# Tuning a helical minibinder against a bacterial NUDIX hydrolase

A phenylalanine stands out on the strands of this bacterial NUDIX hydrolase, an aromatic ring among isoleucine, leucine and valine side chains, with more polar loops nearby. That surface was the site for a 73-residue, three-helix minibinder.

Target sequence: MVNLRIRVGAVCRQDDDLLLVEHEKDGRRYFLLPGGGMRQGEPAEEAVVREVYEETSIRVRTKRLISVCESLAPDQERHIVHFLYETEYVCGEPGVSQDPRVRRSLFTPISSLDRIELRPPVQHWLRERLLDGFSKDLEHLGALWV

Starting binder: QTIREYFEEIAKEASSLSAEDQSKALAMFAQAIVNLQDRAQNEPDVTDEELEKAFQEDAKKVFQFIEEAKAAQ

The two are predicted to dock like this:
């Protein structure tokens, strides 16, 4: 059985706010960077643009891959490799998601990242990269429990 | 060799490349996984052996790209 999945995710900043989506599963609410799976034959950079729009109604332009990390469930039934991309806000406002798992989307103050449940739990890395303006090359963050 | 082990090896071997070439190598690997999952979902008669062989062939293409990119530097 193939249980590993690829998820592309977008880091989209507007001023001091970061675009996030809120999911709900099994009675728990948590935040993610907007994103999702790639389609067969779909370049990852296009998947980022498509998924952000589908989940948030925000249009972005993909810039570059800035992080790879993994989410692992304790039973290893869920294994996700996250490709996180720097993106540029183009236009739009957070709106109704086409993905039923997305409860809402919003620009969230970067200062509040430590107070939310973010999956994957990359709040510290995000704050550092937002502070240095994404000046570092691609970083591998390893496996993170979720 | 597991898919996670392939991922780690690709990331390590690509680490000396430009950010653009690293991104391309990782995107090629991601597409190999997407293809594997698509076949597993949509081809009910495909065997695990056929899936593993196809994935290994895709992984070889990723490593070949990495080696060619290193040689071009």
């Amino acid at each position: 059985m193939v249980n590993l999945r690829i998820r592309v995710g977008a880091v989209c900043r507007q001023d001091d706010d970061l675009l996030l989506v809120e999911h709900e599963k099994d009675g728990r609410r948590y935040f993610l960077l907007p994103g999702g799976g790639m389609r067969q034959g779909e370049p990852a950079e296009e998947a980022v643009v498509r998924e952000v729009y589908e989940e948030t109604s925000i249009r972005v332009r993909t810039k570059r891959l800035i992080s790879v990390c993994e989410s692992l469930a304790p039973d290893q039934e869920r294994h996700i490799v996250h490709f996180l991309y720097e993106t540029e806000y183009v236009c739009g406002e957070p709106g109704v998601s086409q993905d039923p798992r997305v409860r809402r989307s919003l620009f969230t103050p970067i200062s509040s990242l430590d107070r939310i449940e973010l999956r994957p739990p990359v709040q510290h890395w995000l704050r550092e990269r937002l502070l240095d303006g994404f000046s570092k090359d691609l970083e591998h963050l390893g496996a993170l429990w979720v | 060799q597991t898919i996670r082990e392939y991922f780690e090896e690709i990331a390590k071997e690509a680490s000396s490349l430009s950010a653009e070439d690293q991104s391309k190598a990782l995107a090629m690997f991601a597409q190999a996984i997407v293809n594997l999952q698509d076949r597993a979902q949509n081809e009910p008669d495909v065997t695990d052996e056929e899936l593993e062989k196809a994935f290994q062939e895709d992984a070889k293409k990723v490593f070949q790209f990495i080696e060619e990119a290193k040689a071009a530097q």

Every structure and binding call here came from prediction, and none was measured.

The phenylalanine is target F83. At the start, binder helix 2 lay across it and target I6, M38 and L65, while helix 1 reached target L4, V68, E70, H79 and V81. Each mutant was built on and compared with the best design so far, called the reference. All changes refer to binder positions.

## 1. D38N

D38N ranked about level with the starting design, which remained the reference. The aspartate on helix 2 rested against target Q40, and asparagine kept that contact while adding a hydrogen bond. Amides pair readily, but a bond at a loop's edge probably competes with water and earns little.

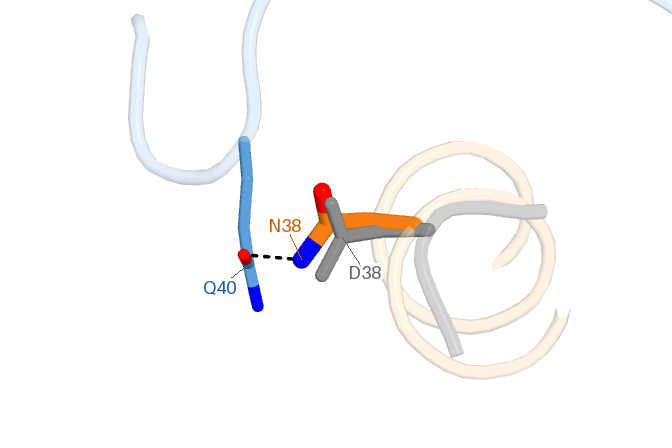
D38N beside target Q40, with the old side chain in gray, the new one in orange and target residues in blue. The close-ups each come from a single predicted structure, whose polar contacts are dashed; only those that persist from model to model count as bonds in the text.

## 2. A11I

A11I was predicted to strengthen binding and became the reference. Alanine on helix 1 only grazed target H140, whereas isoleucine settled against it. A larger nonpolar side chain plausibly filled spare room beside the histidine ring. Elsewhere, binder A19 came into contact with target D137, and binder L26 lost touch with target L65.

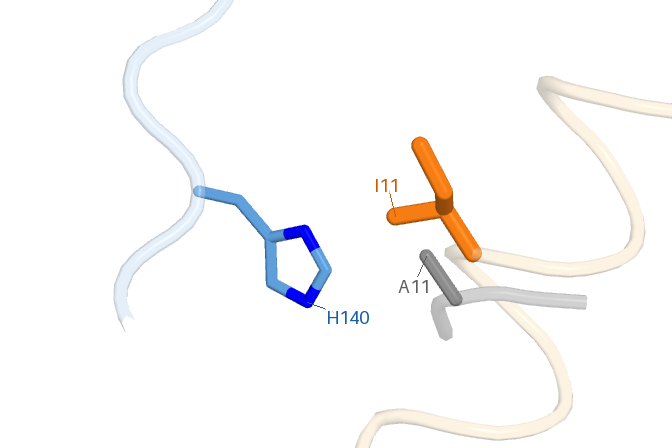
A11I next to target H140.

## 3. Q31N

Q31N scored below the reference and was dropped. Glutamine on helix 2 had leaned on target M38 and hydrogen-bonded to the backbone of target E42. Asparagine has the same amide on a chain one carbon shorter, and it merely brushed both residues. Reach seems to have been what mattered.

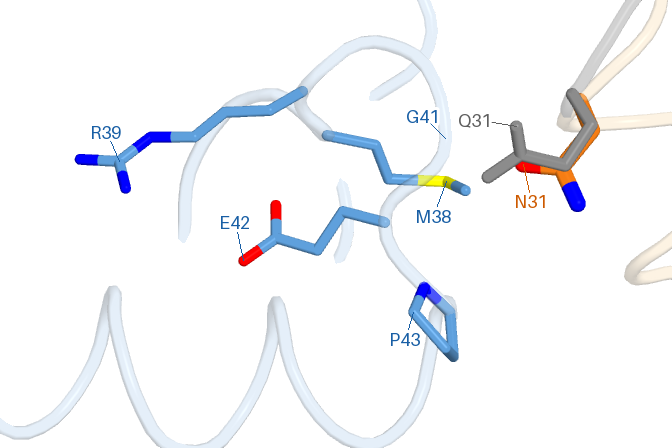
Q31N with target M38, R39, G41, E42 and P43.

## 4. F29E

F29E ranked lower and was not kept. Neither side chain at this helix 2 position held a steady target contact, so direct contacts don't explain the result. Binder F7 did trade target E70 for F83, and binder V34 lost target Q40. Replacing a ring with a charge near nonpolar surfaces may have disturbed how the helices sat.

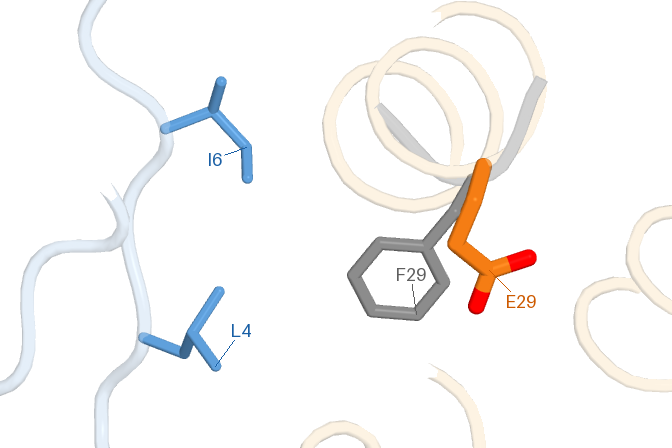
F29E near target L4 and I6.

## 5. S23G/N35R

S23G/N35R underperformed the reference in silico and was set aside. On helix 2, glycine kept only a trace of serine's contact with target L65, while arginine lay against target Q40, which asparagine had just skimmed. Binder Q31 gained a hydrogen bond to the target R39 backbone, but binder I3 and V34 lost target L4 and M38, respectively. Glycine tends to destabilize helices, though either change could have been responsible.

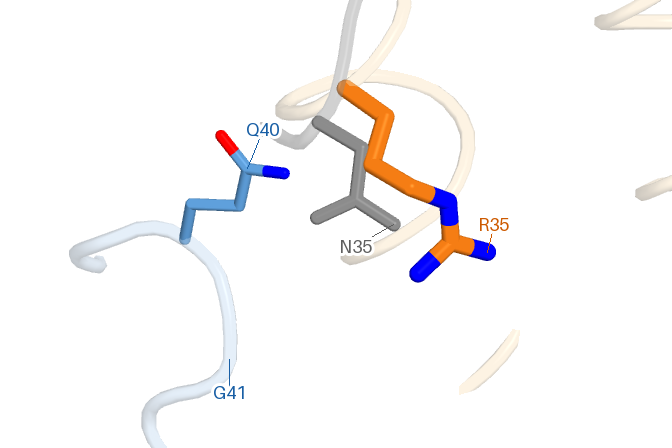
N35R beside target Q40 and G41.

## 6. A30I/E52Y

A30I/E52Y ranked far lower and was discarded. The mutant could not be placed on the target with confidence, leaving no new contacts to read. Binder A30 had nestled among target I6, M38 and F83, whereas E52 on helix 3 had no lasting target contact. Crowding by isoleucine is the natural suspect, but this pair did not isolate it.

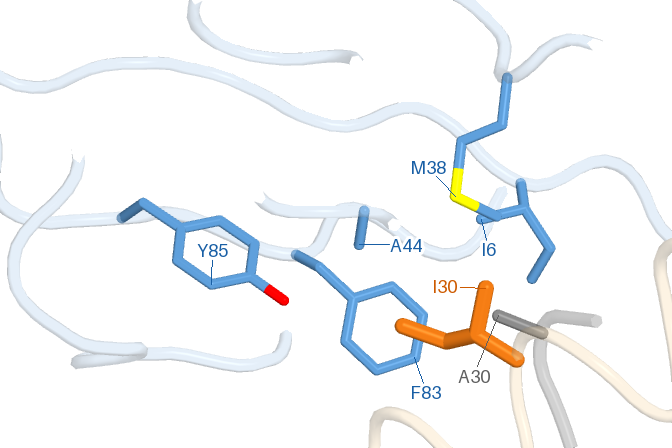
A30I among target I6, M38, A44, F83 and Y85.

## 7. F7N

F7N was predicted to weaken binding sharply, so the phenylalanine stayed. Its ring on helix 1 had spanned target V68, E70 and V81, and asparagine reached only V81. A small polar amide is a poor cover for valines. The loss also appeared to spread, as binder A19 left target D137 and binder Q31 lost its bond to the target E42 backbone.

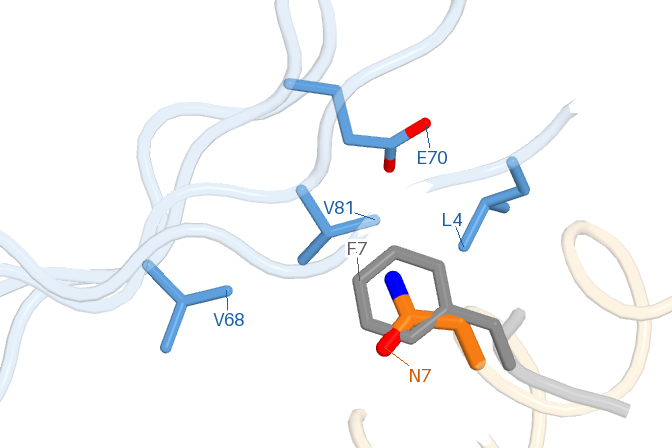
F7N with target L4, V68, E70 and V81.

## 8. L26V

L26V scored far below the reference and went no further. Leucine on helix 2 had contacted target F83, and valine touched both F83 and L65, so the local contacts alone don't account for the drop. Valine is shorter and less comfortable in a helix, and it may have reseated the binder. Consistent with that, binder F7 picked up target H140, while the A19 contact and Q31 backbone bond disappeared again.

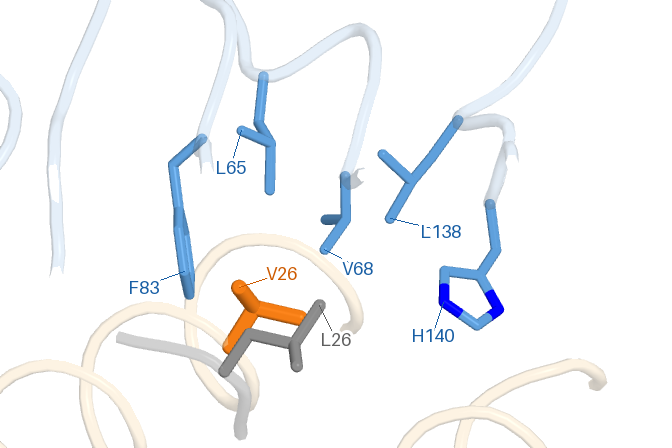
L26V amid target L65, V68, F83, L138 and H140.

## 9. E52V

E52V made no appreciable difference to the ranking, and the reference stood. This helix 3 position had no consistent contact with the target as either glutamate or valine. Its tolerance of a very different side chain pointed further toward A30I as the trouble in mutant 6, although tyrosine was never tested alone.

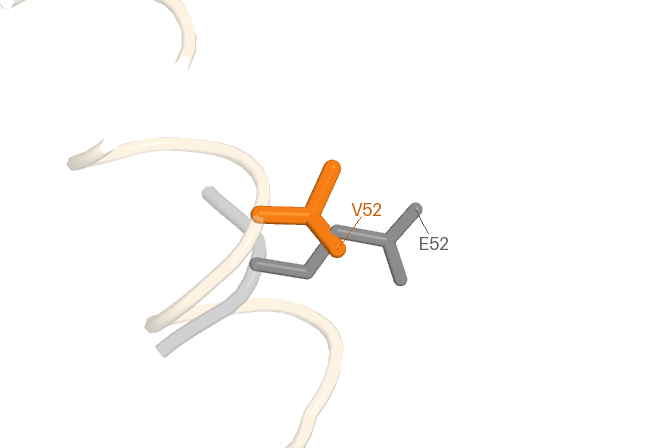
E52V, with no target residue close enough to be drawn.

## 10. S23R

S23R outperformed the reference in silico and replaced it, joining A11I. Serine had contacted only target L65. Arginine stretched along target R64, L65 and L138 and hydrogen-bonded to the L65 backbone, and binder Q37 gained a contact with target V2. A long, flexible chain with a hydrogen-bonding tip evidently suited this spot well enough to offset the nearby positive charge of R64.

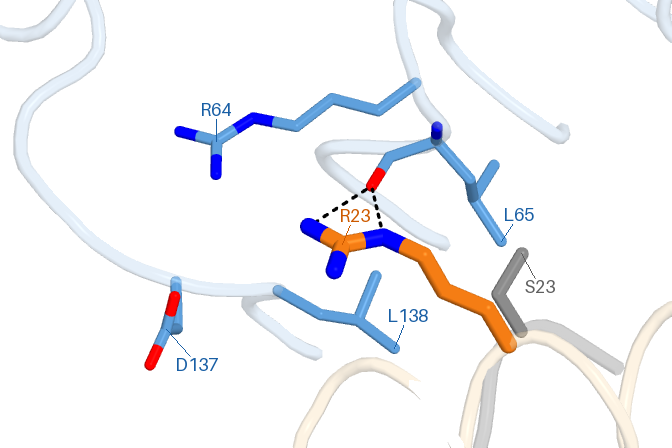
S23R with target R64, L65, D137 and L138.

## 11. A30E

A30E ranked far below the reference and was rejected. No reliable bound arrangement emerged. Alanine's methyl group had fitted against target I6, M38 and F83, and glutamate would push both bulk and charge into that greasy patch. Together with mutant 6, this suggested little room for anything larger.

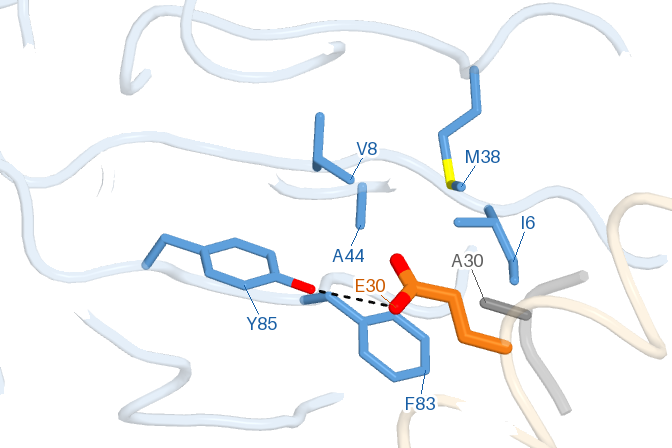
A30E among target I6, V8, M38, A44, F83 and Y85.

## 12. F29W/N35T

F29W/N35T scored on a par with the reference and was not adopted. Phenylalanine had only grazed target I6, while tryptophan reached target L4, I6 and V81. Threonine preserved the hydrogen bond to target Q40 that asparagine was making in this reference. The broader nonpolar contact came with no net gain, though opposing effects of the two changes could not be excluded.

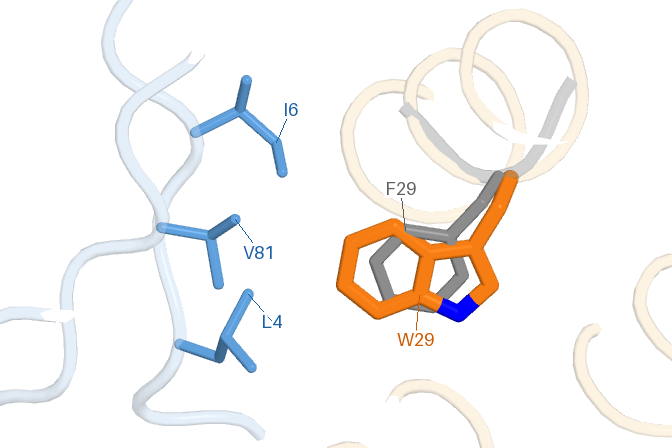
F29W beside target L4, I6 and V81.

## 13. L26W

L26W badly underperformed in silico, and leucine was retained. Tryptophan kept the contacts with target L65 and F83 that leucine had here, and added target V68 and H140. However, binder R23 lost target L138, binder A30 lost target I6, and binder L36 moved from target V2 to M1. The bulky ring probably displaced helix 2. With valine also ranking far lower, this position appeared to need leucine's particular size and shape.

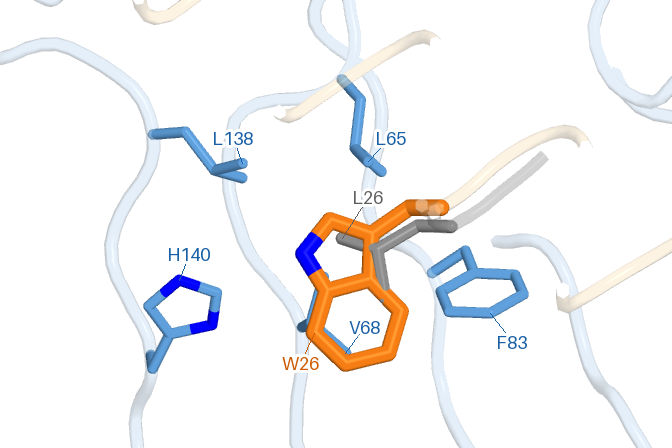
L26W amid target L65, V68, F83, L138 and H140.

## 14. E8L/A19S

E8L/A19S ranked higher, and both changes were carried into the new reference. On helix 2, serine turned alanine's simple contact with target D137 into a hydrogen bond. On helix 1, glutamate had no stable contact and leucine only brushed target E70, but binder R4 gained contact with E70. The starting model had put E8 close to that acid, so relief of repulsion was plausible too. The credit could not be divided between the changes.

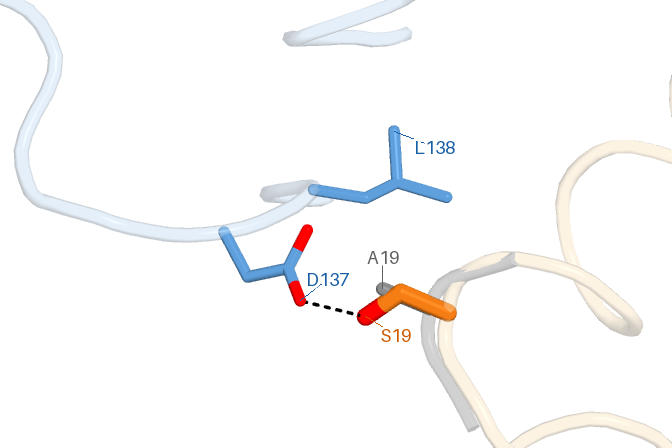
A19S next to target D137 and L138.

## 15. F29W/Q41E

F29W/Q41E left the ranking essentially unchanged and was passed over. Tryptophan extended the phenylalanine's contact with target I6 to L4, V81 and F83, while position 41 on helix 2 stayed clear of the target. Binder V34 gained target Q40, but binder N35 lost its bond to that residue and binder L26 lost target L65. Once again, a bigger ring came without a predicted benefit.

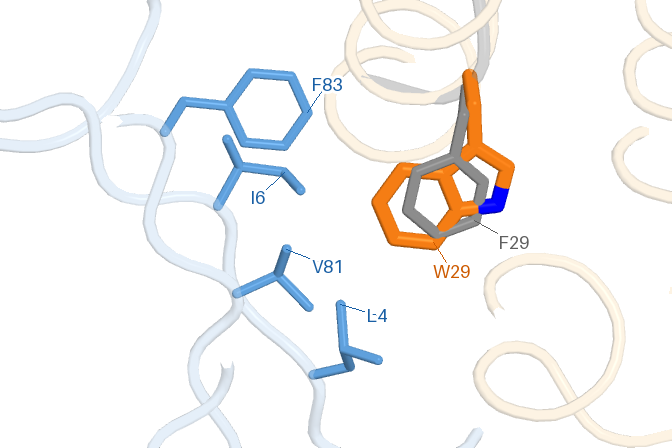
F29W with target L4, I6, V81 and F83.

## 16. I11S/R23I

I11S/R23I fell far below the reference in rank and was abandoned. Its placement on the target was too uncertain to interpret. Binder I11 had covered target H140, and binder R23 had by now added a salt bridge with target D137 to its other contacts. Serine lacks the first residue's nonpolar bulk and isoleucine lacks the second's reach and charge, so either or both could have mattered.

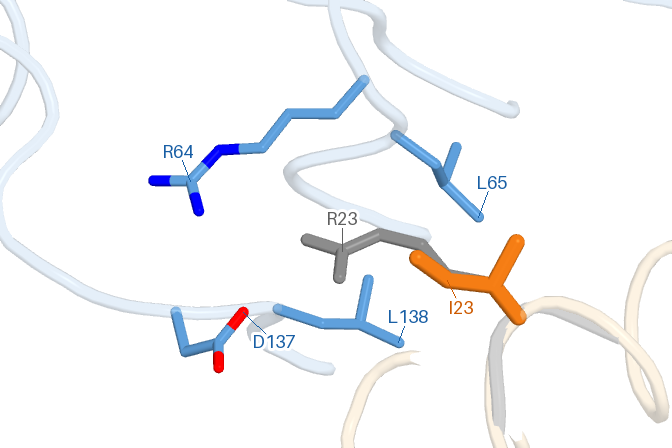
R23I, laid onto the earlier design's pose, with target R64, L65, D137 and L138.

## 17. F29Y

F29Y ranked much the same as the reference, which was kept. Phenylalanine had rested on target I6, and tyrosine touched target L4 and I6 only lightly. Binder V34 gained target Q40 as binder N35 lost its bond there. Across the variants, position 29 seemed to accept any of the aromatic rings tried, but not glutamate.

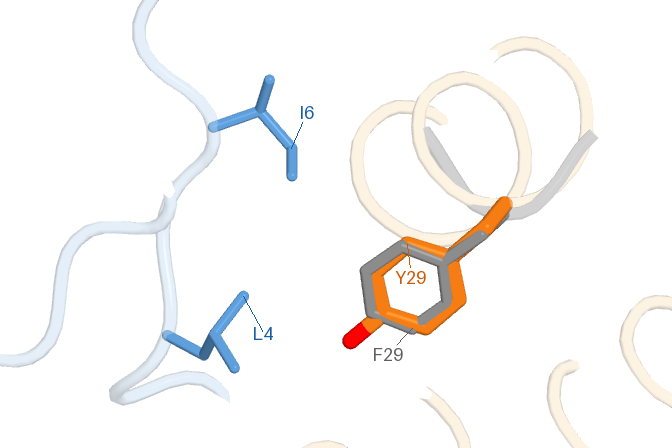
F29Y near target L4 and I6.

## 18. R23D

R23D was predicted to weaken binding, so arginine stayed. Aspartate still touched target L65 but gave up the backbone hydrogen bond, the contacts with target R64 and L138, and the salt bridge to target D137. An acid might look like a good partner for R64, yet no such pairing formed. It was probably too short, and it carried the same charge as D137.

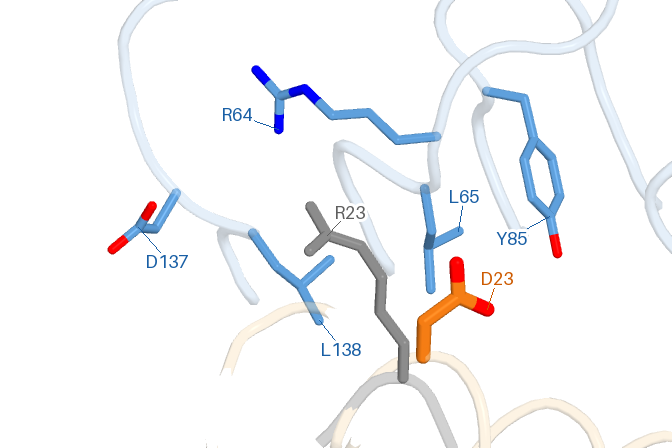
R23D with target R64, L65, Y85, D137 and L138.

## 19. R23W

R23W scored far lower and was not carried forward. Tryptophan lay against target E45, L65 and Y85, away from arginine's partners D137 and L138, and made no bond to the L65 backbone. Binder R4 also lost its close fit against target E70, and binder F29 left target I6. Size alone apparently could not stand in for a flexible chain with a positive tip.

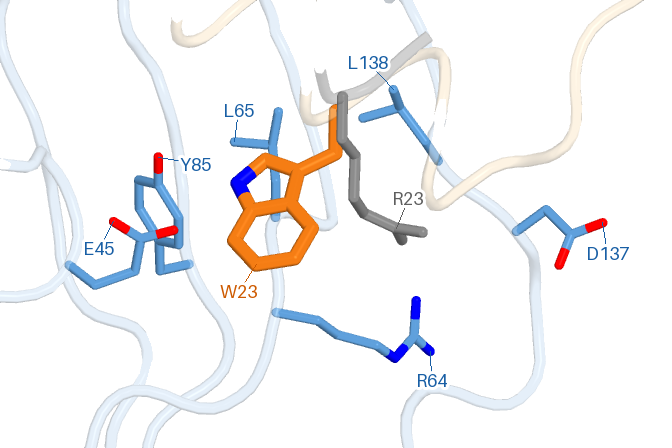
R23W with target E45, R64, L65, Y85, D137 and L138.

## What this target wants from a binder

The best design overall was mutant 14, carrying E8L/A11I/A19S/S23R. It ranked far above the start, and its interface was predicted with confidence.

Final binder: QTIREYFLEIIKEASSLSSEDQRKALAMFAQAIVNLQDRAQNEPDVTDEELEKAFQEDAKKVFQFIEEAKAAQ

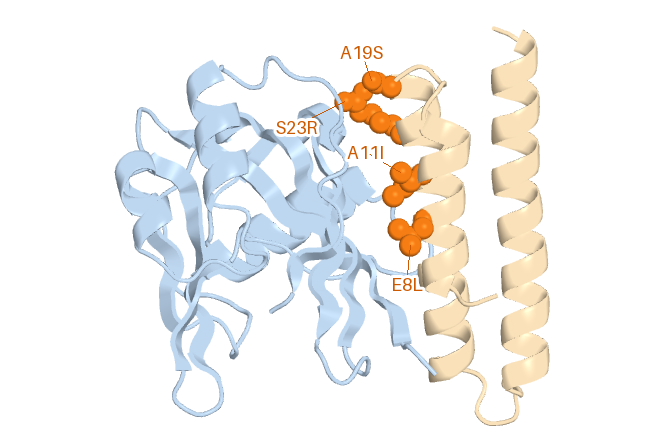
The final complex, with the target in pale blue, the binder in pale orange and side chains that differ from the start as orange spheres.

The predictions favor a closely fitted nonpolar center: an aromatic ring at binder position 7 over target V81, leucine at 26 against target L65 and F83, and a small alanine at 30 among target I6, M38 and F83. They also favor isoleucine at 11 against target H140 and an aromatic at 29. Binder I3, I33 and V34 completed this surface but were never varied.

At the edges, the predictions favor polar side chains with enough reach: arginine at binder position 23 for the target L65 backbone and D137, and glutamine at 31 for the target E42 backbone. Serine at 19, bonded to target D137, and leucine at 8 were favored as a pair. The salt bridge from binder R4 to target E70 and the bond from binder Q37 to the target L4 backbone were present in both the starting and final models, but went untested.

On this evidence, avoid bulk or charge at binder position 30, resizing L26, a small polar residue at 7, shortening Q31, and an acid at 29 or an acid or bulky ring at 23. Extra contacts were a poor guide on their own, since tryptophan at 26 and 29 touched more of the target without ever improving predicted binding.